The target is a bacterial endonuclease with the sequence: MYYIYAIVSEVDQRIYVGFTTDVQKRLKEHNNGKTTSTKGYRPWNILVVEEVTNREEARKREKYLKSGIGKEYLKRHRDT

The starting antibody Fv, with heavy (H:) and light (L:) chains each numbered sequentially, is: VH: QVQLQESGPGLVKPSETLSLTCTVSGFTVSFFHLHWVRQAPGKGLEWLGVIYPNRKTIYNTPFTSRLTISVDTSKNQFSLKLSSVTAADTAVYYCARQNDTYFSHWGQGTLVTVSS VL: EIVLTQSPDFQSVTPKEKVTITCRASQSVGTYLHWYQQKPDQSPKLLIKHISSLESGIPSRFSGSGSGTDFTLTINSLEAEDAATYYCQQMYDLPVTFGQGTKLEIK

Co-folded model of the target and the binder:
């Protein structure tokens, strides 16, 4: 079972997208400074979590959410 | 296994508050967008509202003054309160978990009858 | 608010025939148009997501098509178990809206 997640920085509202098998553990890693790209903008909060059935679909969905169109979809959720 | 189950009184008097709880298992309630949807007998599906992971709520326009959706993370539950009910609020009430822009998992639904 | 209008409201159908149900949106909903099946006394069951993507465990006789404002659910060879009410749903914008439903019965 894979999860796509989007998290929002409290510092400047930027969005980070990733996928994992354990959302709670991964969020703690981000907020504990264990990920170079996110440690400077802590703390991070969940914006979206989506369930996907396999790794290939997880990579496909992650790529989409990192695209221009996918980012606008996520920004609409953030700004609502 | 992801499961949602509605619970609460099946009979509510007019002008009182309808209160339902959705108990979930197989996922953490605070990570997902969680919805309430209802269906009057013999009628279609009507969206009531959503609660986000950050606890923000958005309610369908007819319900903004009467509806409260909330989360209890310690019990892994989320709840519906609808105040000042009338016979028009008689319906089967469903809780649902959003995935993407669709509802992948639904509770079994619970009938609430508003009657004197 | 985006209104979804289904056609027909009701259809009585002979087994093994092809069934077509339409859903028209009052404005474009992009790809955020999904289909559900609901049998009596049951919760809705997701059939098709994003216009045409079949949900896991759904028989291949179900298919979806369309774009923009006009969408179609097709059952290629109806089986008795397909007697149910069908709903389209959008979440391009809030509020979430559903079509009024299409009830299929067996002749």
């Amino acid at each position: 079972m894979y999860y796509i997640y989007a998290i929002v920085s409290e510092v400047d509202q930027r969005i980070y997208v990733g996928f994992t098998t354990d959302v709670q553990k991964r969020l703690k890693e981000h907020n504990n400074g264990k990920t170079t790209s996110t440690k400077g903008y802590r703390p991070w909060n969940i914006l979206v979590v989506e369930e996907v059935t396999n790794r290939e679909e997880a990579r496909k969905r992650e790529k989409y959410l990192k695209s221009g169109i996918g980012k606008e979809y996520l920004k609409r959720h953030r700004d609502t | 296994q992801v499961q949602l189950q509605e619970s609460g009184p099946g009979l509510v008097k007019p002008s009182e508050t309808l209160s339902l709880t959705c108990t979930v298992s197989g996922f953490t309630v605070s990570f997902f967008h969680l919805h309430w949807v209802r269906q009057a007998p013999g009628k279609g599906l009507e969206w009531l509202g959503v609660i986000y992971p950050n606890r923000k709520t958005i309610y369908n326009t007819p319900f903004t003054s009467r509806l409260t959706i909330s989360v209890d993370t310690s019990k892994n539950q989320f709840s519906l309160k609808l105040s000042s009910v009338t016979a028009a609020d008689t319906a089967v009430y469903y809780c649902a978990r959003q995935n993407d822009t669709y509802f992948s998992h639904w509770g079994q639904g619970t009938l609430v009858t508003v009657s004197s | 608010e985006i209104v979804l209008t289904q056609s027909p409201d009701f259809q009585s159908v002979t087994p093994k025939e092809k069934v077509t149900i339409t859903c028209r949106a009052s404005q474009s909903v992009g790809t955020y148009l999904h289909w559900y099946q609901q049998k009596p006394d049951q919760s809705p069951k997701l059939l098709i997501k994003h216009i045409s993507s079949l949900e896991s465990g759904i028989p291949s006789r179900f298919s979806g098509s369309g774009s923009g404002t006009d969408f179609t659910l097709t059952i290629n060879s109806l089986e008795a178990e397909d007697a149910a009410t069908y709903y389209c749903q959008q979440m391009y914008d809030l509020p979430v809206t559903f079509g009024q439903g299409t009830k299929l019965e067996i002749k």

All structures and binding effects described here are computed, and none is measured.

## Trial 1: H:F32L and H:Y52N

With H:F32L and H:Y52N, the complex is predicted to form less readily. In CDR-H1, H:F32 rests against target Y3 and V49, while leucine holds neither. Asparagine gives up the faint contact of H:Y52 with target H77 and T80. H:F27 takes over Y3 and V49, and H:F31 reaches target L27, but this rearrangement apparently does not make up the loss. The starting sequence remains the working design.

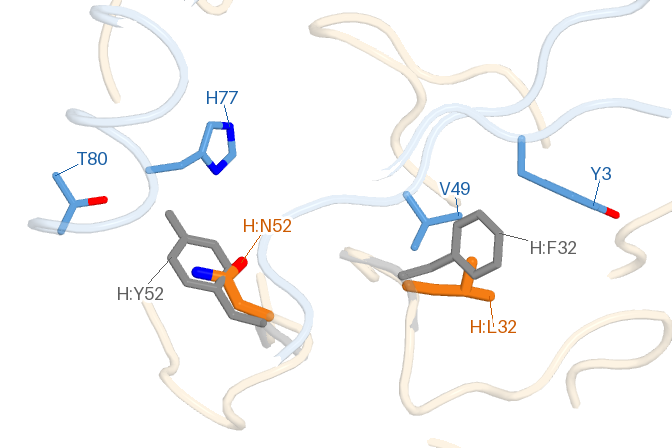
H:F32L and H:Y52N beside target Y3, V49, H77 and T80, with old side chains gray, new ones orange and target residues blue. Only one of the repeated predictions is pictured each time, with dashes for its possible hydrogen bonds; some don't hold up in repeat predictions, and the text doesn't count them.

## Trial 2: H:K56L and H:R97G

Relative to the working design, H:K56L with H:R97G is predicted to strongly disfavor complex formation. H:K56 lies against target T80 and hydrogen-bonds to its backbone, while H:R97 forms a salt bridge with target E51. The variant cannot be placed reliably on the target. Neither replacement offers a charge or a side-chain donor, so either loss could be responsible.

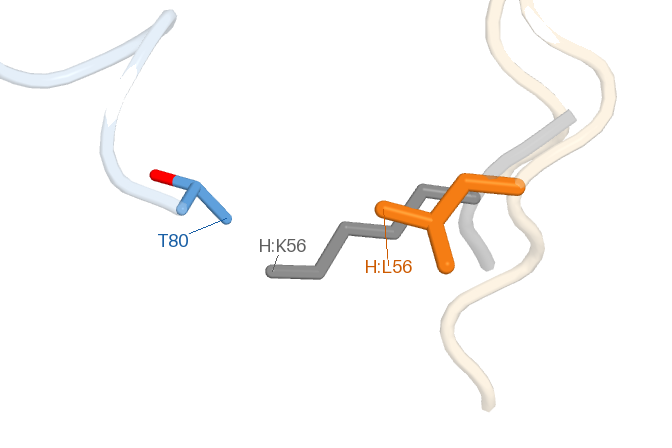
H:K56L beside target T80.

## Trial 3: H:Y52S and L:Y32M

With the working design as the baseline, H:Y52S and L:Y32M leave predicted affinity about level. Serine drops the marginal contacts with target H77 and T80, and methionine loses the hydrogen bond from L:Y32 to target Y64. Elsewhere, H:H33 loses its bond to the target L47 backbone, and H:T101 leaves target Y73. The contacts do not explain why these losses cost so little. Neither mutation is kept.

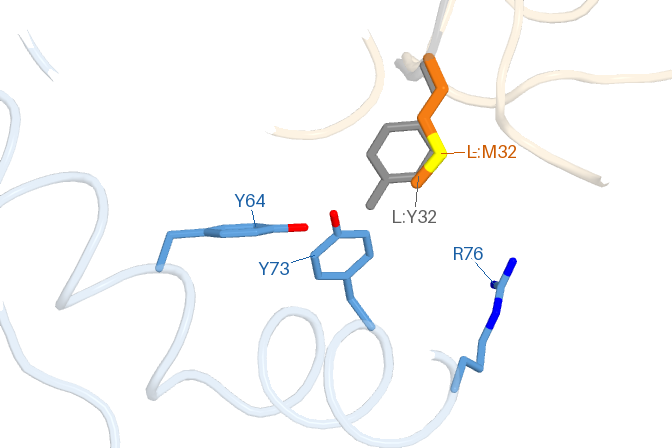
L:Y32M with target Y64, Y73 and R76.

## Trial 4: H:F31R and L:Y32K

What H:F31R and L:Y32K do to predicted binding is weaken it greatly. H:F31 sits against target V23 and Q24, and L:Y32 bonds to target Y64; no dependable arrangement emerges for their replacements. Since trial 3 loses the Y64 bond at little cost, likelier causes are the removal of a nonpolar group beside V23 or the two added positive charges.

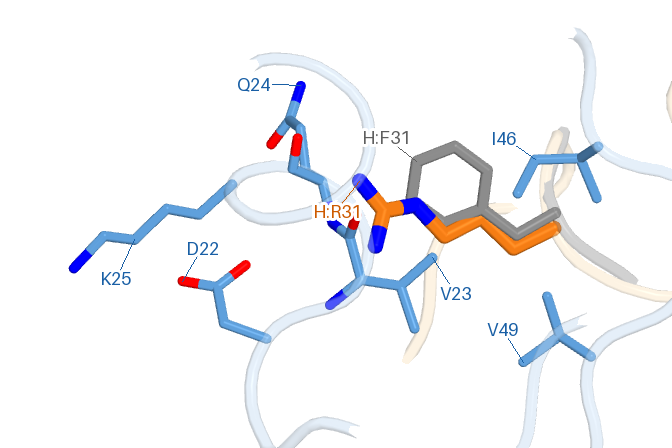
H:F31R overlaid on the earlier design's pose, with target D22, V23, Q24, K25, I46 and V49.

## Trial 5: H:N99L and H:D100N

For H:N99L and H:D100N, the computed consequence is much worse binding. In CDR-H3, H:N99 lies along target E50 and E51 and bonds to the E51 backbone. H:D100 pairs with target R61 and bonds through its own backbone to target Y73, although it sits near the like charge of E50. The variant's geometry is uncertain. Any relief of that repulsion is probably outweighed by losing the salt bridge, the H:N99 amide or both.

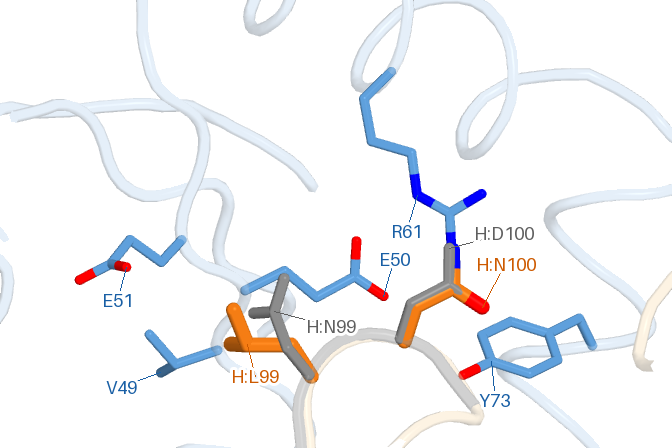
H:N99L and H:D100N overlaid on the earlier design's pose, with target V49, E50, E51, R61 and Y73.

## Trial 6: H:F32I and H:P53K

With H:F32I and H:P53K, the complex is expected to form far less readily. Both original residues meet hydrophobic surface: H:F32 at target Y3 and V49, and H:P53 at target I46. The new contacts cannot be assigned. Branched isoleucine may fit poorly in place of a flat ring, and lysine brings length and charge to a site that held a compact, rigid residue.

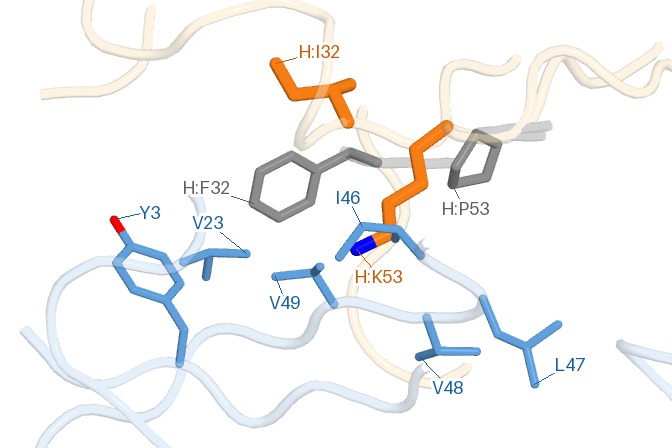
H:F32I and H:P53K overlaid on the earlier design's pose, with target Y3, V23, I46, L47, V48 and V49.

## Trial 7: H:F31L and H:Y52N

Relative to the working design, H:F31L with H:Y52N seems to leave predicted complex formation about the same. Leucine retains target V23 and Q24 and adds I46, while H:T28 also meets Q24. H:N52 makes no lasting contact, and the bonds from H:H33 to target L47 and from L:Y32 to target Y64 disappear. The pair is not kept, but tolerance of H:Y52N here points to H:F32L as the likelier liability in trial 1.

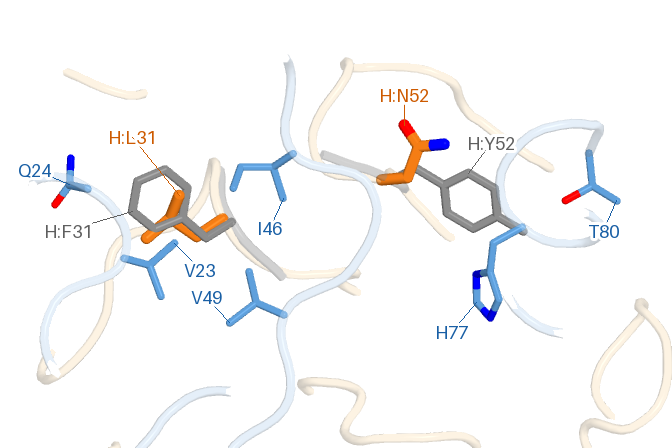
H:F31L and H:Y52N with target V23, Q24, I46, V49, H77 and T80.

## Trial 8: H:F31M and H:F32Y

Against the working design, H:F31M and H:F32Y sharply lower predicted affinity. Methionine touches target V23, Q24 and I46, as the tolerated leucine does. H:Y32 keeps target V49 but loses Y3, and the bond from L:Y32 to target Y64 also goes. This suggests that the H:F32 site accommodates an added hydroxyl poorly, although the two mutations are not tested separately.

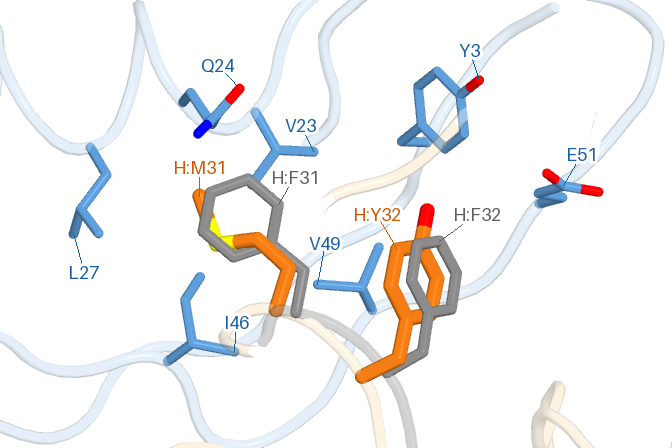
H:F31M and H:F32Y with target Y3, V23, Q24, L27, I46, V49 and E51.

## Trial 9: H:I58V and H:N99M

The effect of H:I58V and H:N99M on modelled binding is to weaken it severely. H:I58 leans on target T80, and H:N99 bonds to the backbone of target E51. The variant has no trustworthy bound structure. Valine is only one carbon shorter, whereas methionine removes a polar amide, as leucine does in trial 5, so suspicion falls mainly on H:N99M.

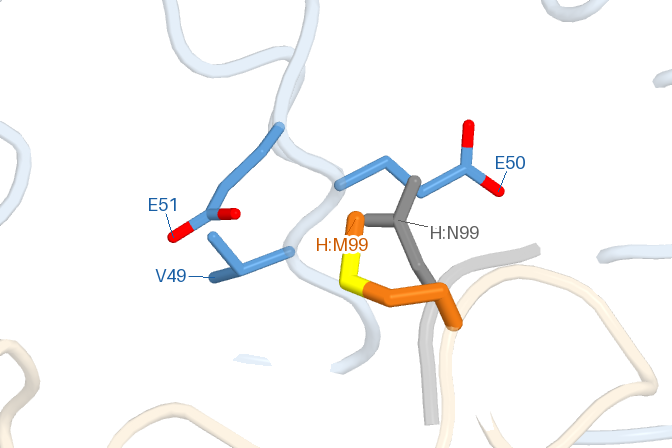
H:N99M with target V49, E50 and E51.

## Trial 10: H:F32Y and H:K56S

Think of H:F32Y with H:K56S as a large downgrade to predicted binding. The original side chains engage target Y3 and V49 at one site and T80 at the other, and the placement of the new ones is unresolved. Serine may be too short to reach the T80 backbone, and a second poor result with H:F32Y adds to the doubt about that hydroxyl.

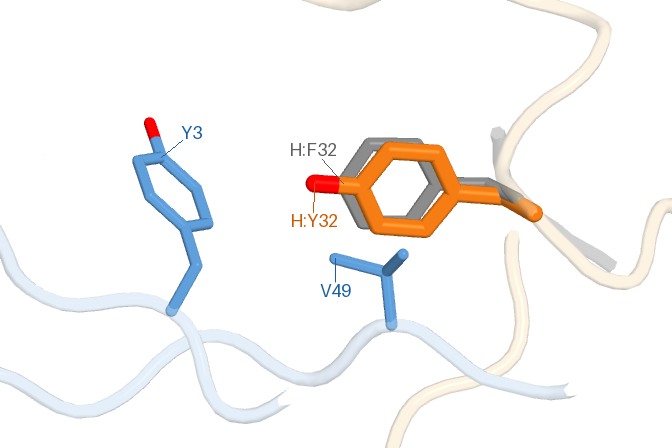
H:F32Y with target Y3 and V49.

## Trial 11: H:Y52Q and H:P53Y

For H:Y52Q and H:P53Y, the prediction is that binding worsens greatly. H:Y52 only grazes target H77 and T80, while H:P53 rests on target I46. No reliable complex is obtained for the variant. Because serine and asparagine are tolerated in place of H:Y52, the proline replacement is the likelier cause, perhaps through crowding or a change in the shape of CDR-H2.

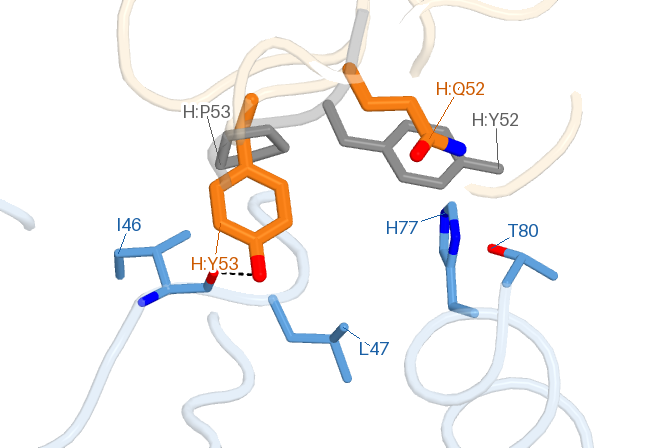
H:Y52Q and H:P53Y with target I46, L47, H77 and T80.

## Trial 12: H:I58L and L:Y92N

With H:I58L and L:Y92N, the complex is predicted to form more readily. Leucine gives up the contact of H:I58 with target T80, and L:N92 brushes target R76 as lightly as the tyrosine does. No new interaction appears, so the contacts leave the gain unexplained. Both mutations enter the working design.

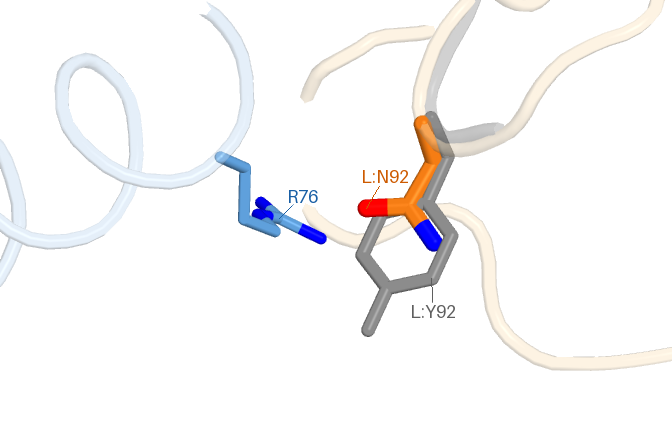
L:Y92N beside target R76.

## Trial 13: H:F32R and H:R97N

Relative to the updated working design, H:F32R with H:R97N is expected to heavily disfavor complex formation. Arginine puts a charge where H:F32 meets target Y3 and V49, and asparagine cannot reproduce the salt bridge from H:R97 to target E51. The variant's binding mode is undetermined, but an arginine at the hydrophobic site does not appear to substitute for one at the acidic site. Both mutations are discarded.

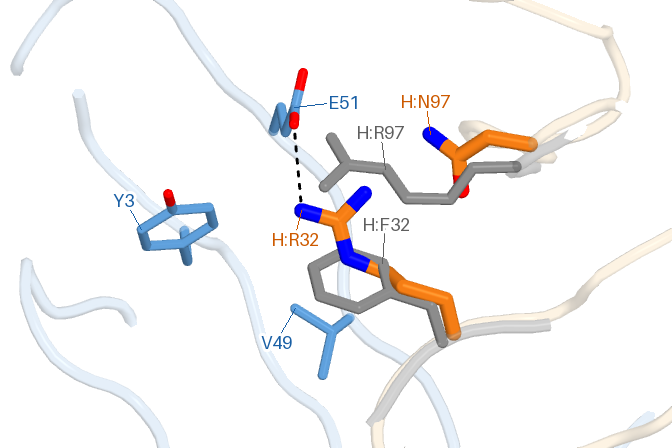
H:F32R and H:R97N with target Y3, V49 and E51.

## Trial 14: H:H33W and H:S104A

With the working design as the baseline, H:H33W and H:S104A raise predicted affinity. Tryptophan preserves histidine's hydrogen bond to the target L47 backbone and its contact with H77, and extends to target V48 and Y73. Nearby, H:F31 gains packing and a backbone-to-backbone bond with target V49, and H:Y52 bonds to target H77, although H:F32 leaves target Y3.

The indole plausibly suits this site by keeping a ring NH donor while covering more nonpolar surface. Neither H:S104 nor H:A104 holds the target, but an indirect contribution remains possible. Both mutations are carried forward.

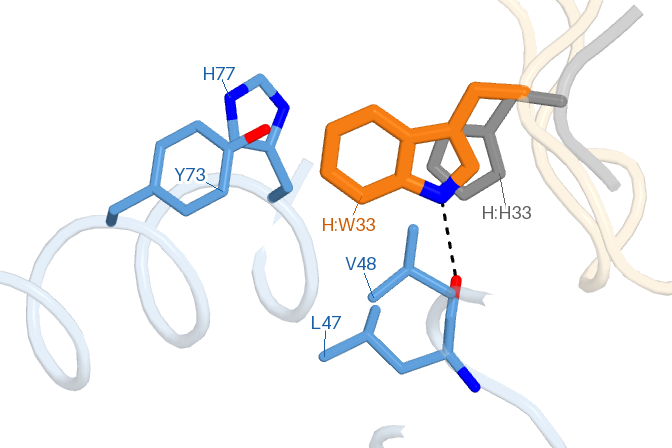
H:H33W with target L47, V48, Y73 and H77.

## Trial 15: H:K56R and L:N92Y

What H:K56R and the reversion L:N92Y do to computed binding is strengthen it. Beforehand, H:K56 bonds to the target T80 backbone, and L:N92 has by now acquired a bond from its own backbone to target R76. Both replacements make only glancing contact with those partners, so the contacts do not account for the improvement. The working design takes both.

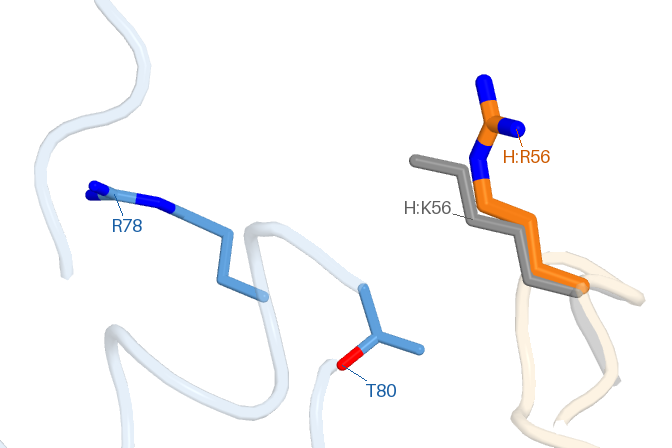
H:K56R with target R78 and T80.

## Trial 16: H:N54S and L:P95R

Think of H:N54S with L:P95R as an upgrade to predicted binding. Neither position has a persistent target contact before or after. However, H:R56 now bonds to the target T80 backbone, and L:L94 settles against target R76. The mutations may act by adjusting their loops so that these neighbors sit better, and both are kept.

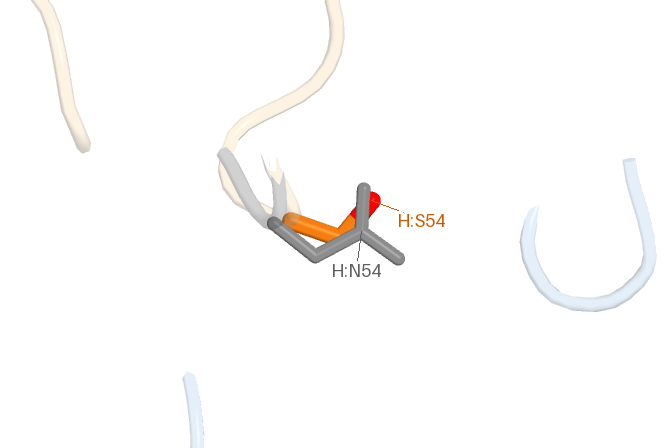
H:N54S, with no target residue near enough to be drawn.

## The final design

The best design overall has the sequence: VH: QVQLQESGPGLVKPSETLSLTCTVSGFTVSFFWLHWVRQAPGKGLEWLGVIYPSRRTLYNTPFTSRLTISVDTSKNQFSLKLSSVTAADTAVYYCARQNDTYFAHWGQGTLVTVSS VL: EIVLTQSPDFQSVTPKEKVTITCRASQSVGTYLHWYQQKPDQSPKLLIKHISSLESGIPSRFSGSGSGTDFTLTINSLEAEDAATYYCQQMYDLRVTFGQGTKLEIK

It carries H:H33W, H:N54S, H:K56R, H:I58L, H:S104A and L:P95R. It is predicted to bind far better than the starting design, and its interface is modelled with confidence.

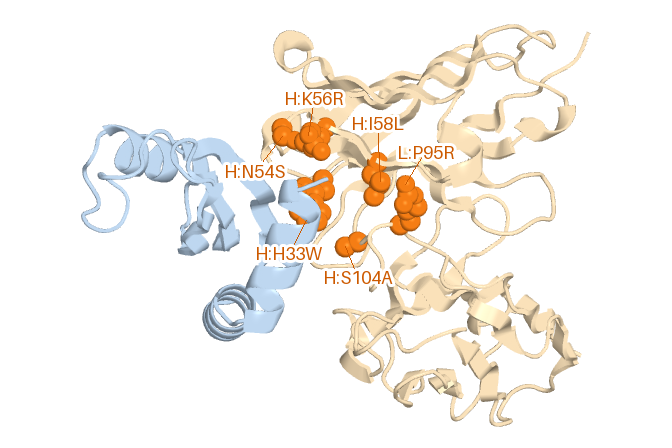
The final complex, with the target pale blue, the binder pale orange and side chains that differ from the start as orange spheres.

## What the target favors

The predictions favor nonpolar side chains along the target strand from I46 to V49, combined with hydrogen bonds to its backbone. H:W33 supplies both a broad ring and a donor, H:F32 an unsubstituted phenyl ring, and H:P53 a compact contact. H:F31 also covers target V23 and Q24, and leucine is tolerated there in the starting design.

Beside this patch, the predictions favor matched polar groups in CDR-H3: positive H:R97 for target E51, the H:N99 amide for the E51 backbone, and negative H:D100 for target R61. Toward the target's C-terminus, H:Q98 and H:T101 engage Y73, H:Y52 and H:R56 bond to H77 and T80, and L:Y92, L:D93 and L:L94 surround R76. The CDR-H2 and CDR-L3 edges leave more room for change, including at positions that do not touch the target.

Since all mutations come in pairs, the cautions are inferences. The predictions argue against replacing H:F32, even with tyrosine, putting charge on the hydrophobic patch, enlarging H:P53, or removing the charges and amide of H:R97, H:D100 and H:N99.